# Mutating a nanobody against a YopX domain protein

The target was a YopX protein domain-containing protein from Eubacteriales, and the sequence used may represent just one domain of it. The binder was a 126-residue nanobody.

Target sequence: MLKKLNRFLKFDAEGFFAGKRFKAIGVQEWKDFETGKVLGKKIEVVIASDKTDYGCTDGEVISNVYEKLVFKVRKNEEIPMGAEVKPINPLCSVYGEYRNQLSIVCERIDVLGNAGK

Starting nanobody: QVQLVESGGGLVQPGGSLRLSCAASGSIFRFSIMGWYRQAPGKQRELVAHIYTDGDTYYADSVKGRFTISRDNAKNTVYLQMNSLKPEDTAVYYCNERALPFVDDDTGRYKSYDSWGQGTQVTVSS

Backbone model:
């Protein structure tokens, strides 16, 4: 029996995020639970648009529009509430008893609508 | 895929010193929270020290003032300098890279998602 196989499973972040648009709806401190050290910020977002192909069959329609995610970031420029945002180089881990929750750590979070300026 | 290889353990008299090293490979070391844990026979594994990417550190109360954690990002290496060693410091010492997505999880049940070395024995005995 192979050991530690789950350690080598990877979440397809490109596939999951590419078809989605996100809006920022909240900010909290991101802390190391063991030590209390403040690491950065947790940005609450809502999925405002979801064009991802979930591979549905039998006429089932699946969308994650209006579901919430949390983007964790060490350092980032100020993010206005309501702004459309894009997570950059997200590191994702699926968790929870039903494996239906996602922990997302980003290198940075970009505010959309200001590109090239 | 991360590999962590510890070295520097051994037998030392009380009051002595040891320096542990942990070489990391295949990791994005510069984004990693690195640390040392230890496990004595019959006891649960416990945190000894962390070093964060900004260079800030954390020490368990039992080792403050005696142990120093440091990192060399150019060599992908973490060190634990252990001074004034006591018999109660006897344990297997494990290098650790924190699973950053779960560092804020208050249950601790995702600790197995961290990267762990195989451990190095430190024995403090007269």
């Amino acid at each position: 029996m192979l050991k530690k196989l789950n350690r080598f499973l990877k979440f397809d972040a490109e596939g999951f995020f590419a078809g989605k648009r996100f809006k920022a709806i909240g900010v909290q401190e991101w802390k190391d639970f063991e030590t209390g050290k403040v690491l950065g910020k947790k940005i609450e977002v809502v999925i405002a648009s979801d064009k991802t192909d979930y591979g549905c069959t039998d006429g089932e329609v699946i969308s994650n529009v209006y579901e919430k995610l949390v983007f964790k970031v060490r350092k980032n420029e100020e993010i206005p509430m309501g702004a459309e945002v894009k997570p950059i180089n997200p590191l994702c881990s699926v968790y929870g008893e039903y494996r239906n929750q996602l922990s997302i750590v980003c290198e940075r979070i970009d505010v959309l609508g200001n590109a090239g300026k | 895929q991360v590999q962590l290889v510890e070295s520097g353990g051994g037998l030392v008299q009380p009051g002595g010193s040891l320096r542990l090293s942990c070489a990391a490979s295949g990791s994005i070391f510069r984004f990693s929270i690195m640390g040392w844990y230890r496990q004595a026979p019959g006891k649960q594994r416990e945190l000894v020290a962390h070093i964060y990417t900004d260079g800030d550190t954390y020490y368990a109360d039992s080792v403050k003032g005696r142990f120093t954690i440091s990192r060399d990002n150019a060599k992908n290496t973490v060190y634990l300098q252990m001074n004034s060693l006591k018999p109660e410091d006897t344990a297997v010492y494990y290098c650790n890279e924190r699973a950053l997505p779960f560092v804020d999880d208050d249950t601790g049940r995702y600790k197995s998602y961290d990267s762990w070395g195989q451990g190095t024995q430190v024995t403090v005995s007269s």

Numbering runs sequentially along each chain, not by an antibody scheme. The target's site lay mostly on strands, which presented Trp30, Leu39, Leu91, Ser93, Tyr95 and Val105 alongside the charged Asp32, Lys42 and Lys72. Loops added Phe33, Glu34, Thr35, Lys37 and Arg74, and a helix supplied Arg7.

Every structure and binding outcome here came from computation, not experiment. Each round was compared with the parent, the best design up to that point.

## Round 1: P101T

P101T in CDR3 was predicted to improve binding. The proline had rested against the target's Leu91, Ser93 and Val105. Threonine kept those contacts, added one with target Ser103 and hydrogen-bonded to Ser93. Its methyl group and hydroxyl probably suited this half-greasy, half-polar patch. The variant became the parent.

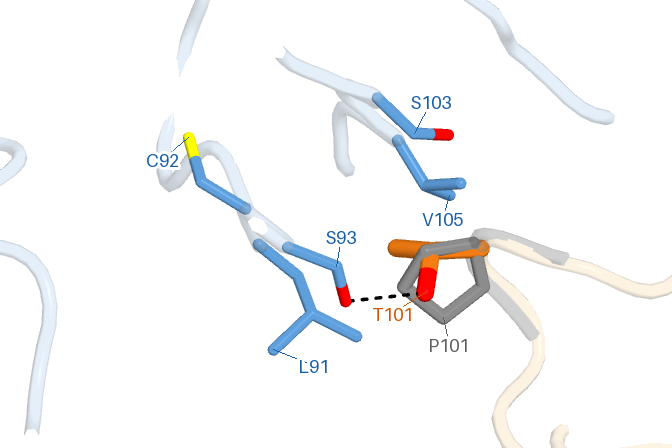
P101T near target Leu91, Ser93, Ser103 and Val105, with the old side chain gray, the new one orange and target residues blue. Throughout, dashed lines are the polar contacts of just the one model drawn; only those that persist from model to model count as bonds in the text.

## Round 2: F31N

With F31N in CDR1, predicted affinity increased. Both side chains touched the target's Leu91, so the local contact did not explain the gain. In CDR3, Asp106 gained a salt bridge to target Lys42 and Thr107 reached target Tyr95, although Thr101 lost a backbone hydrogen bond to target Lys72. The benefit may have been indirect. Asn31 was carried forward.

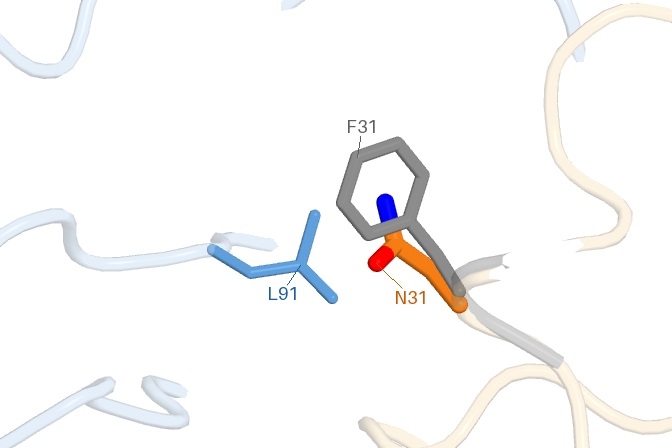
F31N beside the target's Leu91.

## Round 3: Y58H/T107N/S115N

Y58H/T107N/S115N underperformed in silico. In CDR2, His58 met the target's Thr35 as tyrosine had. In CDR3, Asn107 added a hydrogen bond to target Ser103, and Asn115 drew closer to target Arg7. However, the binder's Thr101 lost contact with Ser103, and its Val103 with target Asp32. New peripheral contacts may not have offset these central losses, and the parent stayed.

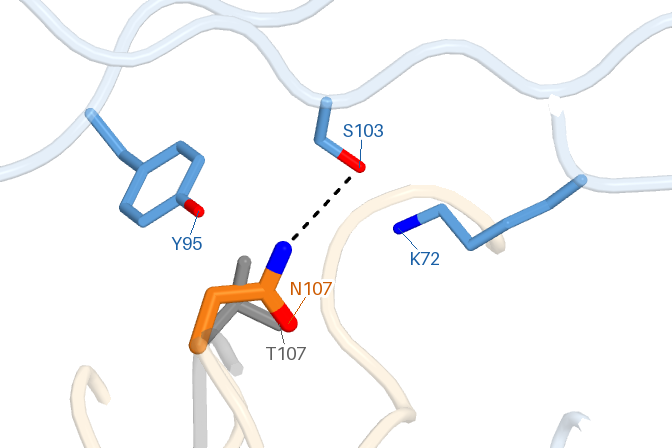
T107N with the target's Lys72, Tyr95 and Ser103.

## Round 4: D105E/Y110P

The CDR3 pair D105E/Y110P was predicted to bind much worse. The longer Glu105 still touched the target's Phe33 but lost aspartate's salt bridge to target Lys42. Pro110 gave up the tyrosine's contacts with target Tyr95 and Gly96, and may also have constrained the loop. Either mutation could have been responsible, and neither was kept.

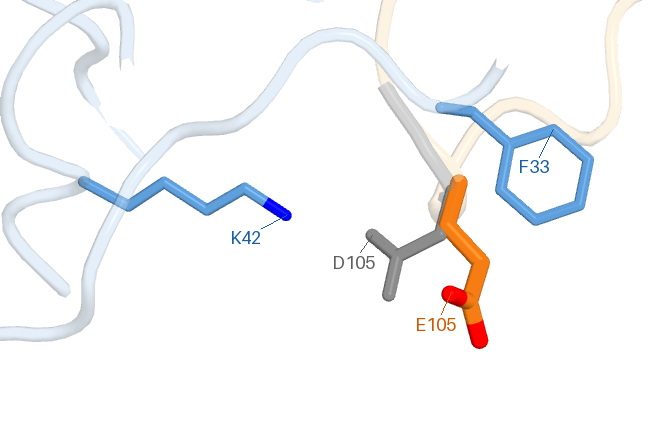
D105E near the target's Phe33 and Lys42.

## Round 5: Y52E

Y52E in CDR2 was predicted to be severely damaging and was dropped. The tyrosine had hydrogen-bonded to the target's Asp32 and Thr35 while lying against its Lys37 and Leu39. With glutamate, the nanobody could not be placed reliably. Removing the ring and bringing a negative charge near Asp32 plausibly both contributed.

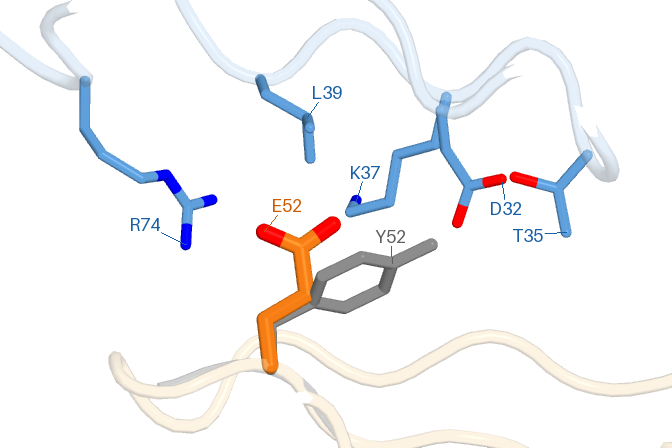
Y52E laid onto the parent's pose, with target Asp32, Thr35, Lys37, Leu39 and Arg74.

## Round 6: D56F/V103N

Predicted affinity decreased sharply with D56F/V103N. In CDR2, Phe56 stayed against the target's Lys37 but could not replace aspartate's salt bridge to target Arg74. In CDR3, Val103 had nestled against target Trp30 and Leu39, with a main-chain hydrogen bond to target Phe33. Asparagine still bonded to the Phe33 backbone but lost both hydrophobic contacts. Each mutation removed a well-matched interaction, so the blame could not be assigned. The parent was retained.

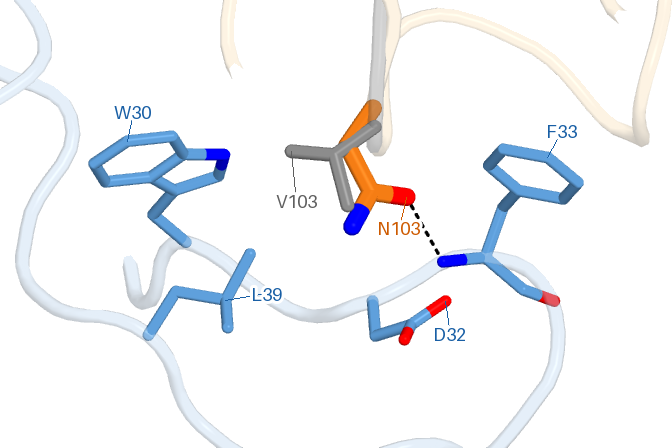
V103N among the target's Trp30, Asp32, Phe33 and Leu39.

## Round 7: I28N/R98L

I28N/R98L was predicted to impair binding greatly and was discarded. CDR1 position 28 made no lasting contact with either side chain. In CDR3, Arg98 had touched the target's Phe33 and formed a salt bridge with its Glu34. The variant adopted a different pose, with Leu98 against target Arg74 and Lys75. The lost charge pair was one possible cause, but this round did not isolate it.

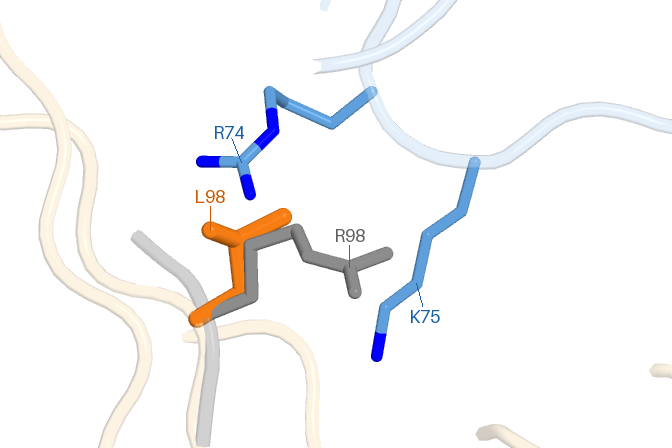
R98L with the old binder laid onto the new pose, beside target Arg74 and Lys75.

## Round 8: F102T

F102T in CDR3 was predicted to bind far worse. The phenylalanine had covered the target's Ser93 and Tyr95, whereas threonine only grazed Ser93. Its binder neighbor Thr101 also lost packing against target Ser93 and Ser103. The ring probably both buried surface and helped seat this stretch of loop. Phe102 stayed.

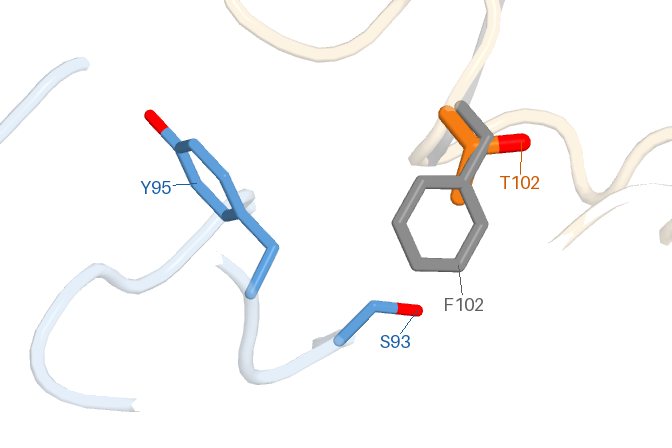
F102T with the target's Ser93 and Tyr95.

## Round 9: T53N/R98G

T53N/R98G was predicted to be tolerated, with no clear gain, so the parent stood. CDR2 position 53 merely brushed the target's Arg74 before and after. Gly98 lost the salt bridge to target Glu34, while the binder's Thr57 gained a backbone hydrogen bond to target Lys37. The bridge thus looked dispensable here, suggesting that its loss alone did not explain round 7.

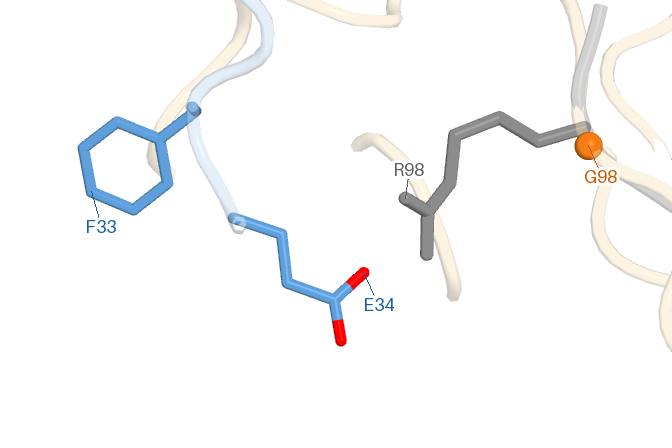
R98G near the target's Phe33 and Glu34.

## Round 10: Y110F

Y110F in CDR3 left predicted affinity essentially unchanged. Phenylalanine lay against the target's Tyr95 and Gly96 just as tyrosine had, so the hydroxyl appeared to contribute little. The parent kept Tyr110.

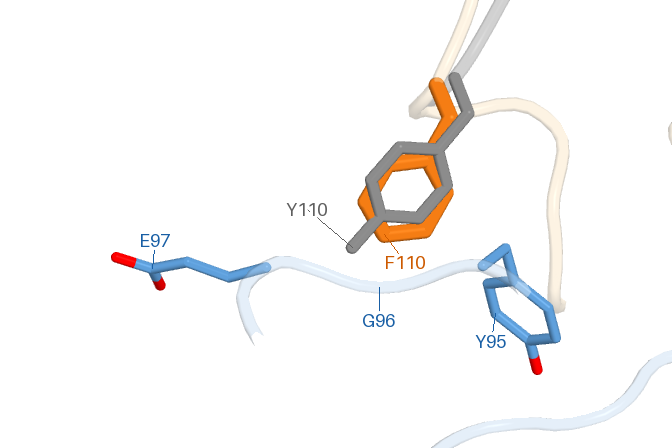
Y110F beside the target's Tyr95, Gly96 and Glu97.

## Round 11: L100I/D105I/T107A

The CDR3 triple L100I/D105I/T107A outperformed the parent in silico and replaced it. Ile100 kept leucine's contact with the target's Trp30 but not with its Val105. Ile105 gave up target Phe33 and the salt bridge to target Lys42, settling instead on target Tyr95. Ala107 left Tyr95 and only skimmed Phe33, which the binder's Asp106 now contacted. Hydrophobic cover for Tyr95 may have outweighed the lost charge pairing, though no single mutation could be credited.

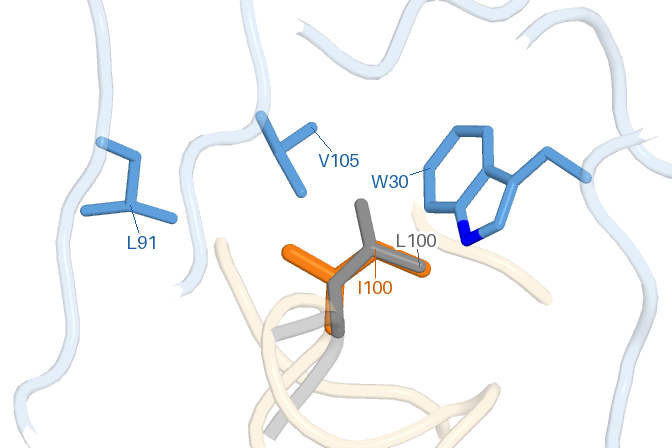
L100I with the target's Trp30, Leu91 and Val105.

## Round 12: Y52F/A107T

Y52F/A107T was predicted to be highly damaging, yielding no trustworthy binding mode, and was rejected. Phenylalanine preserved the CDR2 ring but lacked the hydroxyl for tyrosine's hydrogen bond to the target's Asp32. Ala107 had hardly touched the target, and earlier parents had accommodated threonine there. The missing hydroxyl was therefore the likelier cause, though it was not tested alone.

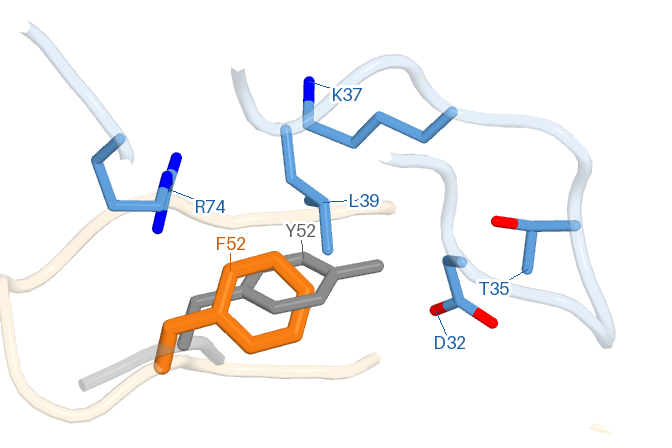
Y52F laid onto the parent's pose, with target Asp32, Thr35, Lys37, Leu39 and Arg74.

## Round 13: D104W

D104W in CDR3 was predicted to impair binding. The aspartate had formed salt bridges with the target's Lys42 and Lys72 and a hydrogen bond with its Trp30. Tryptophan lay against target Asp32 and Phe33 instead, and the binder's Phe102 came away from target Ser93 and Tyr95. Bulk was apparently no substitute for a carboxylate between two lysines, and Asp104 remained.

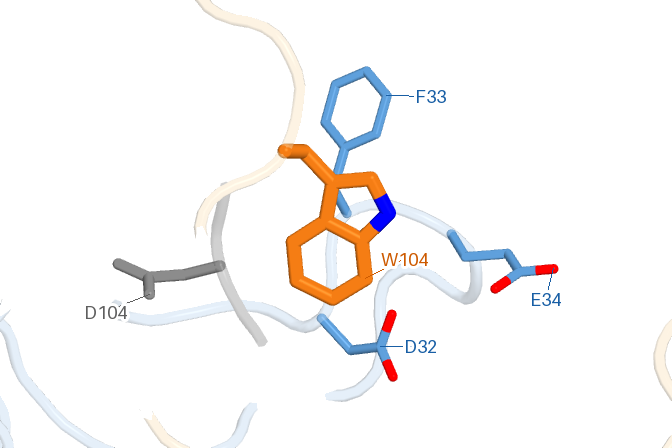
D104W with the old binder laid onto the new pose, near target Asp32, Phe33 and Glu34.

## Round 14: F102S

With F102S, predicted affinity decreased, and the parent was kept. Serine made no sustained target contact where the CDR3 phenylalanine had spanned the target's Ser93 and Tyr95. As in round 8, a small polar side chain seemed unable to stand in for the ring.

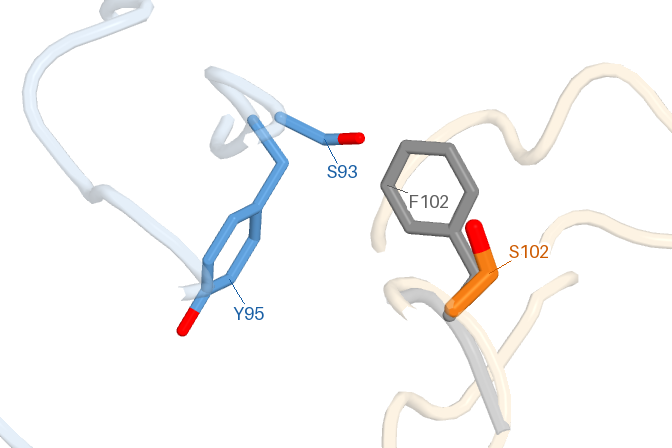
F102S with the target's Ser93 and Tyr95.

## Round 15: I100K/I105L/Y110D

I100K/I105L/Y110D underperformed badly in silico and was set aside. These CDR3 positions had touched the target's Trp30, Tyr95 and Gly96, but none of the replacements held a stable contact. The pose shifted, and CDR2 lost a hydrogen bond to target Asp32 and a salt bridge to target Arg74. Placing charges against aromatic surfaces was a plausible cause, although the leucine's share was unknown.

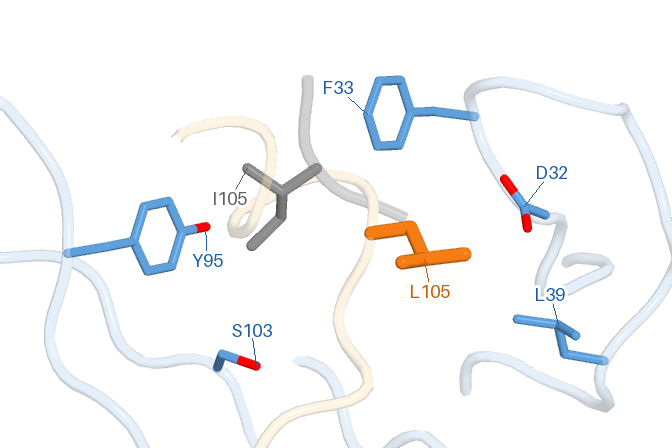
I105L with the target's Asp32, Phe33, Leu39, Tyr95 and Ser103.

## Round 16: D54I/A99P

D54I/A99P was predicted to be advantageous and became the parent. In CDR2, Ile54 exchanged a salt bridge with the target's Arg74 for packing against it, while the binder's Asp56 still paired with that arginine. The binder's Thr57 gained a backbone hydrogen bond to target Lys37, though Asp56 lost its salt bridge there. CDR3 position 99 made no persistent contact before or after, but proline may have stiffened the loop. The two effects could not be separated.

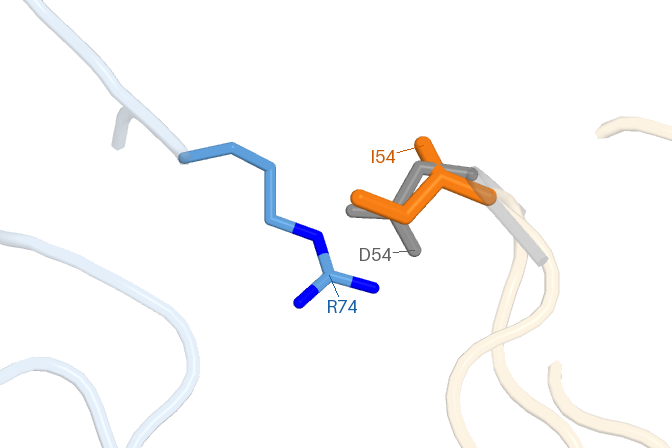
D54I beside the target's Arg74.

## Round 17: D56K/T101P

D56K/T101P was predicted to bind much worse, with no dependable pose, and was not adopted. Lys56 reversed a CDR2 charge that had faced the target's Lys37 and Arg74. Pro101 removed the CDR3 hydroxyl that had bonded to target Ser93. Because the starting design had docked with proline there, repulsion at position 56 was the stronger suspect, though unproven.

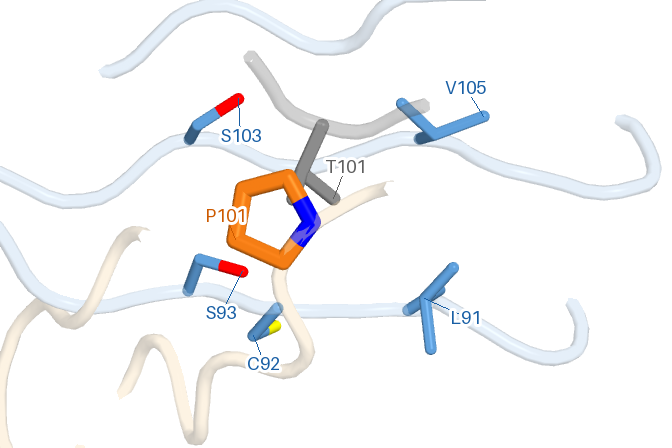
T101P laid onto the parent's pose, with target Leu91, Ser93, Ser103 and Val105.

## The final design and what the target wants

The best design came from round 16 and carried F31N/D54I/A99P/L100I/P101T/D105I/T107A. It was predicted to bind far better than the starting nanobody, with a confidently modelled interface.

Final nanobody: QVQLVESGGGLVQPGGSLRLSCAASGSIFRNSIMGWYRQAPGKQRELVAHIYTIGDTYYADSVKGRFTISRDNAKNTVYLQMNSLKPEDTAVYYCNERPITFVDIDAGRYKSYDSWGQGTQVTVSS

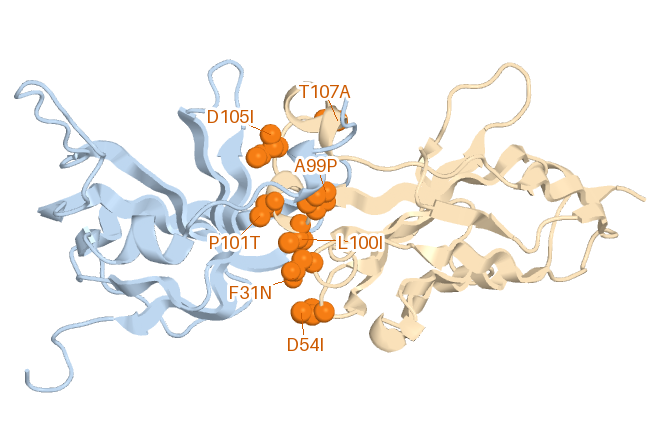
The final complex, with the target pale blue, the binder pale orange and side chains that differ from the start as orange spheres.

The predictions favored a closely fitted CDR3. The clearest preferences were for threonine at 101, bonding to the target's Ser93; phenylalanine at 102, covering its Tyr95; and aspartate at 104, between its Lys42 and Lys72. Combined mutations gave weaker support for aliphatic side chains at 100 and 103 against target Trp30, and for isoleucine at 105 against Tyr95. Either tyrosine or phenylalanine served at 110.

In CDR2, the models favored tyrosine at 52, with its ring against target Leu39 and its hydroxyl toward target Asp32. They also pointed to an acid at 56 for target Arg74, with room for a hydrophobic neighbor at 54. In CDR1, asparagine was preferred to phenylalanine at 31, for unclear reasons.

The predictions argued against replacing Tyr52, shrinking Phe102 or swapping Asp104 for a bulky aromatic. Less certainly, they disfavored a positive charge at 56 and polar or charged residues on the CDR3 hydrophobic contacts. Salt bridges were not equally valuable: designs lost those from binder positions 54, 98 and 105 without a net predicted cost.